# Nanobody design against a Lactobacillales DUF2922 protein

The target is a DUF2922 domain-containing protein from Lactobacillales, possibly one domain of a longer chain.

Target sequence: MKKLQMIFKNGTGKKVTLTQRDCRDDLTAETVREVMAGVANLALIEKKGIAQYVEPVSAHYVETITTDLF

The site combines an exposed strand around target T17, L18 and T19 with a helix and loop carrying hydrophobic L42, L44 and I45. Target K14, R21 and K47 add positive charge.

The binder is a 125-residue nanobody, numbered sequentially rather than by an antibody scheme.

Starting sequence: QVQLVESGGGLVQAGGSLRLSCAASGSVDGLAVMGWYRQAPGKQRELVAAIGSSGKTKYADSVKGRFTISRGNAKNTVYLQMNSLSVEDTAVYYCAALRLIAGGSSGSYYFYLYWGQGTQVTVSS

Predicted starting complex, target first:
């Protein structure tokens, strides 16, 4: 099962990640950029006084494959 | 799972006021943002107002000075006070909530977006 990971810089410049687990696996880069820009533009999420999800950095799908050898 | 129940919509004359309410129930921990979107016929859904867990607010330019979003003492209820309504405010208004759940790794969160069923606001001239 693929997860969409969206990576931002927070208000201190550190990377933070939002993950969507049950998403379409065919989203375009344009659509994902629009979603990330929407999150950043709200500017309403803080953790311990530090603004989160301030600057979109990258996004990618992640899939884990386990192959049993025995 | 979060359930959003909206109330307060209806028919109002131009210049009038309405107050919308939205109550969240279920797994209400981690509600980072709650707010209101609206969709008029033939138009895309647009942000009206949102409020974060810190109390910080954001408004669409078209409603600034007329609408006020607030959060109830229980923090799982939001209100939208709509004053000086005009025909252009006619739309279905949707409550929305963004829930963030720690994803196990430091600095990683799963996010979930929830929507209410919508409540009709109609402004007559």

Its CDR3 pairs with the target strand through the backbones of G107, Y109 and F111, while its V33, K56, K58 and L100 cover the hydrophobic patch. All structures and outcomes here are computed, so they are plausible estimates rather than measurements. Each trial mutates the best design so far, called the template.

Trial 1. The L100Y form is predicted to perform worse than the template. In CDR3, L100 rests against target I45, whereas the tyrosine variant cannot be placed reliably. A larger, more polar ring may fit this spot poorly.

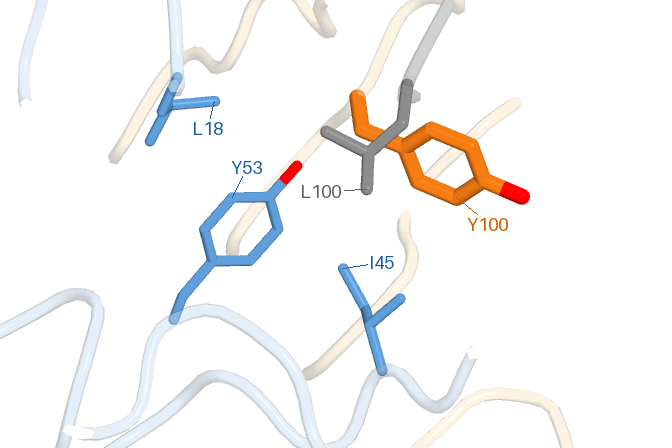
L100Y near target L18, I45 and Y53, with the old side chain gray, the new one orange and target residues blue. Dashes in these pictures mark polar contacts in a single prediction; the text follows the consensus of the predictions, so the two can differ.

Trial 2. The sequence containing S54R+S108R+Y109R binds more loosely in the prediction. Originally, S54 in CDR2 grazes target E46, S108 grazes the strand, and Y109 hydrogen-bonds to target K47. The variant has no dependable geometry. Added positive charge may be unwelcome near K47, but no single arginine can be blamed.

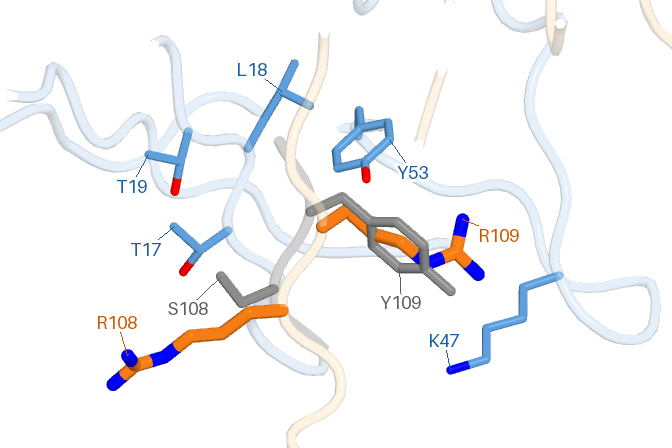
S108R+Y109R with target T17, L18, T19, K47 and Y53.

Trial 3. L100I+F111V is computed to be probably looser than the template. L100 contacts target I45, and F111 lies against target M6, L18 and Q20. The new contacts are uncertain, though two β-branched replacements may fill these spaces less well.

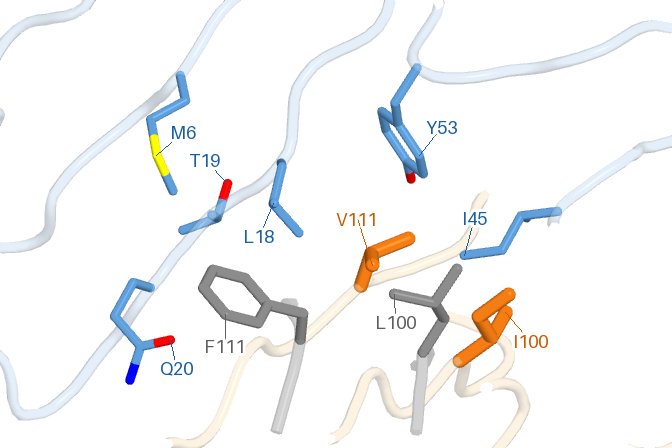
L100I+F111V with target M6, L18, Q20 and I45.

Trial 4. Incorporating S108E+L113W is expected to boost affinity greatly, and this becomes the template. Where serine only brushed the strand, E108 lies along target T17 and T19 and hydrogen-bonds to T19. W113 reaches target L42, whereas leucine had no steady partner, and binder framework residue L47 joins it there. Either CDR3 mutation, or both, could supply the gain.

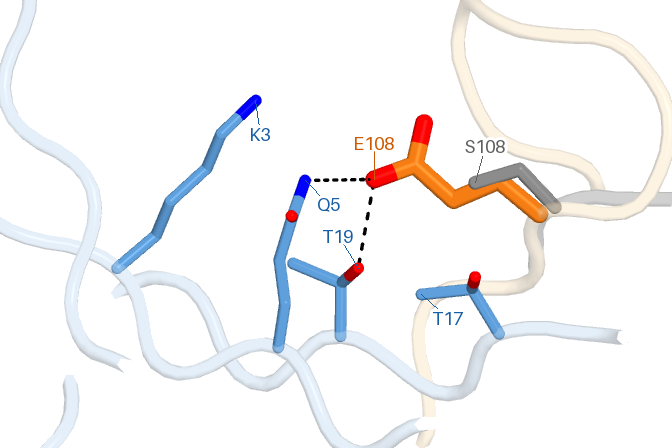
S108E with target K3, Q5, T17 and T19.

Trial 5. The G107D form performs better than the template in the model and is carried forward. Both residues make the same backbone hydrogen bond to target T17, so the contacts do not explain the gain. Aspartate may suit the nearby target lysines or restrain the loop.

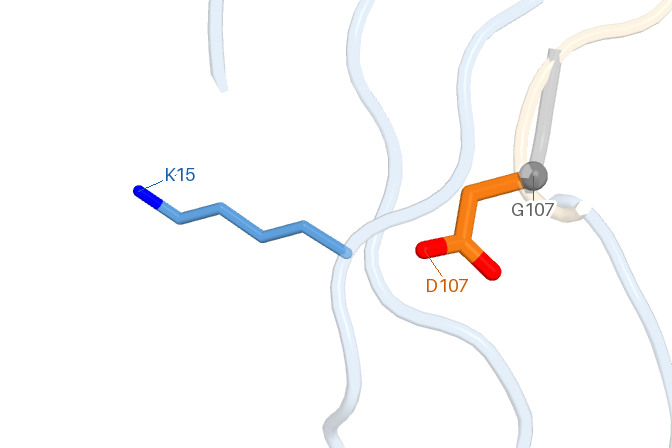
G107D beside target K15.

Trial 6. The sequence containing V33F+Y109T is predicted to bind more loosely. In CDR1, F33 keeps target L44 but trades I45 for L42. T109 preserves the strand pairing, touches target L18 and hydrogen-bonds to target Y53. Meanwhile, binder K58 loses packing against target N41 and L42, and binder W113 also leaves L42. The new phenyl ring may crowd these neighbors.

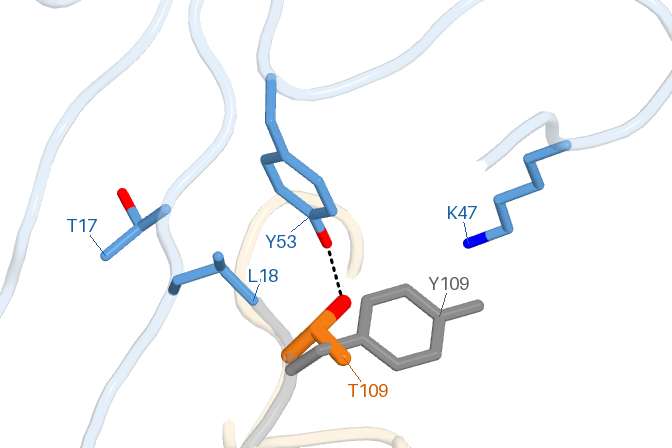
Y109T with target T17, L18, K47 and Y53.

Trial 7. Y109T+F111Y is probably indistinguishable from the template in computed binding and is not kept. T109 again adds target L18 and Y53. Y111 gives up target V39 but gains packing with M6 and T19 and a hydrogen bond to Q20. Extra hydrogen bonds bring no net benefit, perhaps because polar groups must shed water to form them.

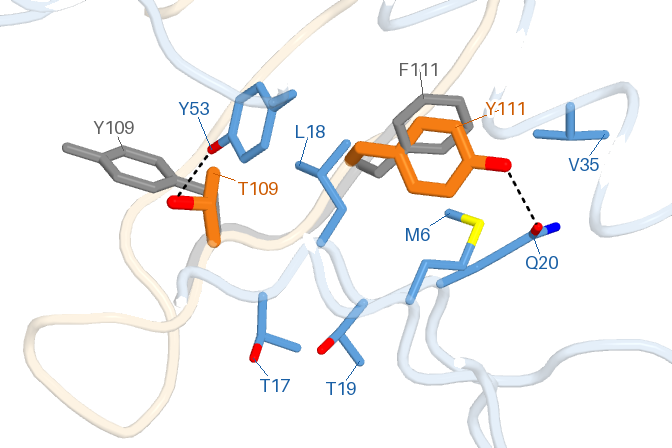
Y109T+F111Y with target M6, L18, T19, Q20 and Y53.

Trial 8. Incorporating D107W is expected to reduce affinity. Tryptophan keeps the backbone bond to target T17 and adds packing there, while binder W113 gains target V39. These additions apparently do not make up for losing a small, negatively charged side chain.

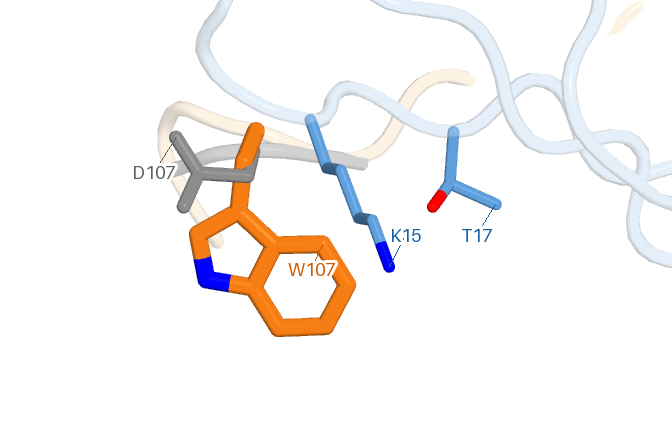
D107W with target K15 and T17.

Trial 9. The F111L form is predicted to outperform the template and replaces it. Leucine retains target L18 and the backbone bond to T19 but drops the ring's contacts with Q20 and V39. Binder W113 also loses target L42. The contacts offer no clear explanation, although leucine may sit beside the paired strands with less strain.

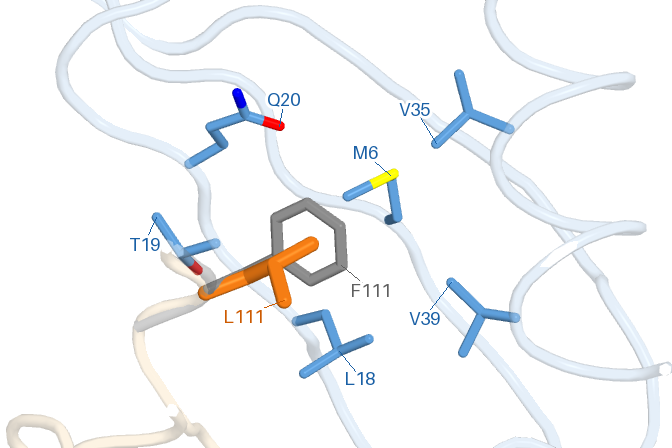
F111L with target L18, T19, Q20 and V39.

Trial 10. The sequence containing A32E binds about as tightly in the model, so the template stands. In CDR1, alanine only skims target I45, while glutamate forms a salt bridge with target K47. Binder L100 also gains target L18. If the bridge is exposed to water, it may be worth little.

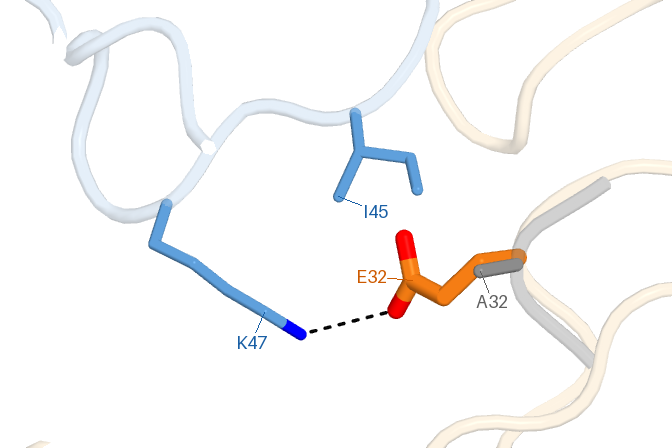
A32E with target I45 and K47.

Trial 11. V28T is probably indistinguishable from the template in predicted binding and is set aside. Neither side chain at this CDR1 position steadily touches the target. A salt bridge appears between binder D107 and target K14 without changing the outcome.

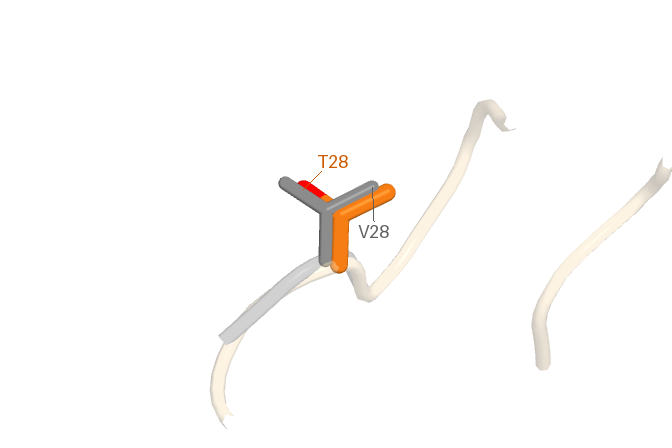
V28T, with no target residue close enough to draw.

Trial 12. Incorporating E108W is expected to reduce affinity sharply. Tryptophan still touches target T17 but loses both the packing and the hydrogen bond at T19. The bond from binder Y112 to target R21 also disappears. Aromatic bulk appears a poor substitute for the carboxylate on this polar face.

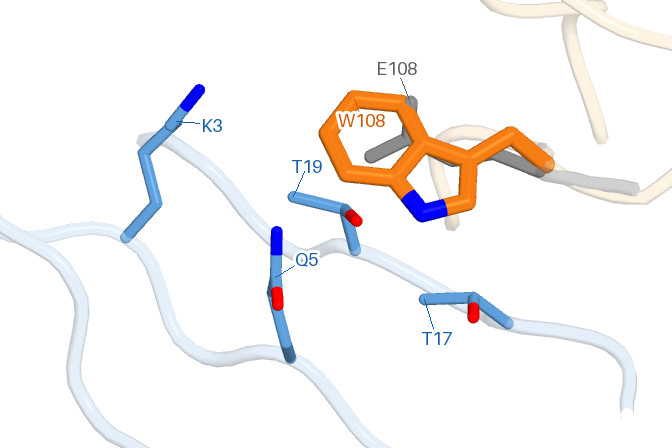
E108W with target K3, Q5, T17 and T19.

Trial 13. The K58R form is modelled as on a par with the template and is not adopted. In CDR2, arginine keeps the hydrogen bond to the target N41 backbone and the contacts with N41 and L44, and adds L42. Binder K56 meets target E46, and binder D107 bridges to target K14. Either long, basic side chain seems adequate.

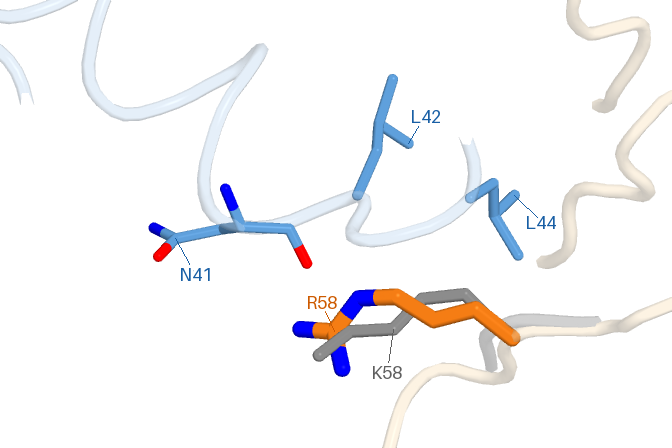
K58R with target N41, L42 and L44.

Trial 14. The sequence containing E108S is predicted to bind more loosely. Restoring serine removes the target T19 contacts and leaves only a glancing touch on T17, and binder Y112 again loses target R21. Gains from binder D107 to target K14 and binder Y109 to target K47 do not compensate. Because W113 remains, this reversal shows that E108 contributes in its own right.

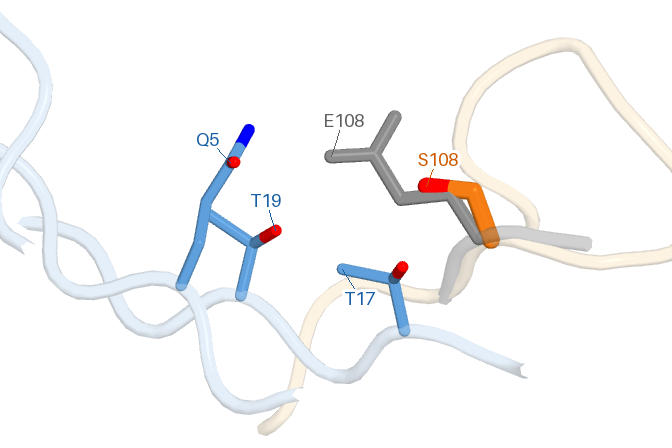
E108S with target Q5, T17 and T19.

Trial 15. A32E+L98I+G103T is computed to be probably tighter than the template, and all three are carried forward. E32 only skims target I45, as alanine did. In CDR3, position 98 shifts its faint contact from target I45 to L42, and position 103 still has no steady partner. Elsewhere, binder L100 gains target L18, binder L111 gains target Q20, and binder E108 hydrogen-bonds to target Q5. The benefit may come indirectly from loop positioning, and no single mutation can be credited.

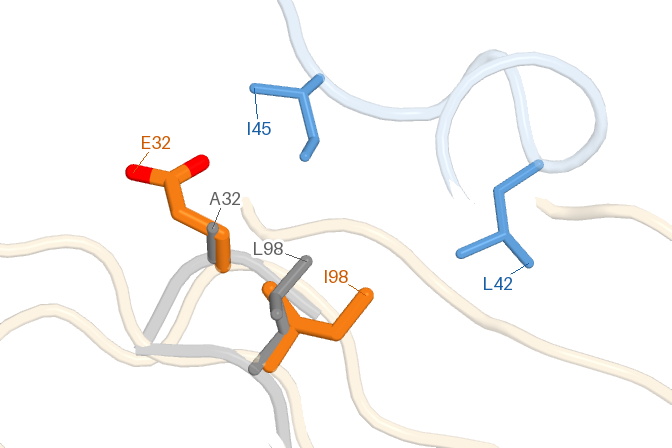
A32E+L98I with target L42 and I45.

Trial 16. Incorporating I51V+Y109E is not expected to alter affinity appreciably, and the template stays. Position 51 in CDR2 grazes target L44 either way. E109 keeps the strand pairing and adds a salt bridge to target K47 and a hydrogen bond to target Y53. Losses may offset this, as binder L100 leaves target L18 and Y53, and binder D107 leaves target V16.

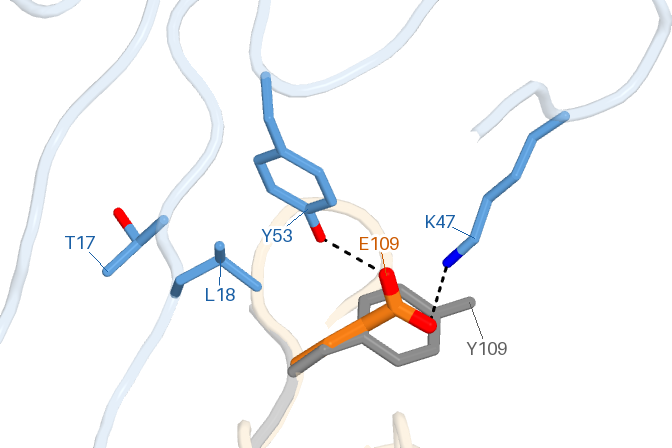
Y109E with target T17, L18, K47 and Y53.

The best design comes from trial 15 and carries A32E+L98I+G103T+G107D+S108E+F111L+L113W. It is predicted to bind far better than the starting nanobody, with a confidently modelled interface.

Final sequence: QVQLVESGGGLVQAGGSLRLSCAASGSVDGLEVMGWYRQAPGKQRELVAAIGSSGKTKYADSVKGRFTISRGNAKNTVYLQMNSLSVEDTAVYYCAAIRLIATGSSDEYYLYWYWGQGTQVTVSS

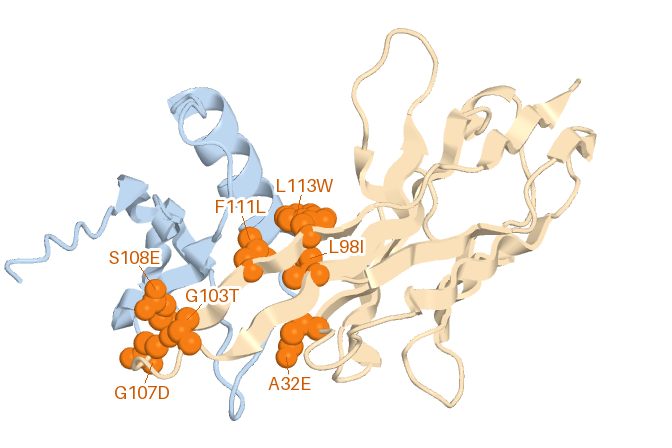
The final complex, with the target pale blue, the binder pale orange and side chains that differ from the start as orange spheres.

The predictions favor a CDR3 whose backbone pairs with target T17 and T19 through binder positions 107, 109 and 111. The best-supported side chains are aspartate at 107, glutamate at 108 to hydrogen-bond with target Q5 and T19, and leucine at 111 against target L18. Binder Y110 and Y112 engage target R21. Position 109 looks more permissive, although threonine and glutamate appear only alongside other mutations.

Over the helix and loop, the favored design places hydrophobic binder V33, L47, L100 and W113 against target V39, L42, L44 and I45. Binder K56 pairs with target E46, and either lysine or arginine at 58 reaches the target N41 backbone.

The predictions disfavor tyrosine at binder position 100, tryptophan at 107 or 108, and serine at 108, as well as the combinations S54R+S108R+Y109R, L100I+F111V and V33F+Y109T. Overall, they favor acidic residues at 107 and 108 and moderately sized hydrophobic residues at 100 and 111 over simply adding contacts.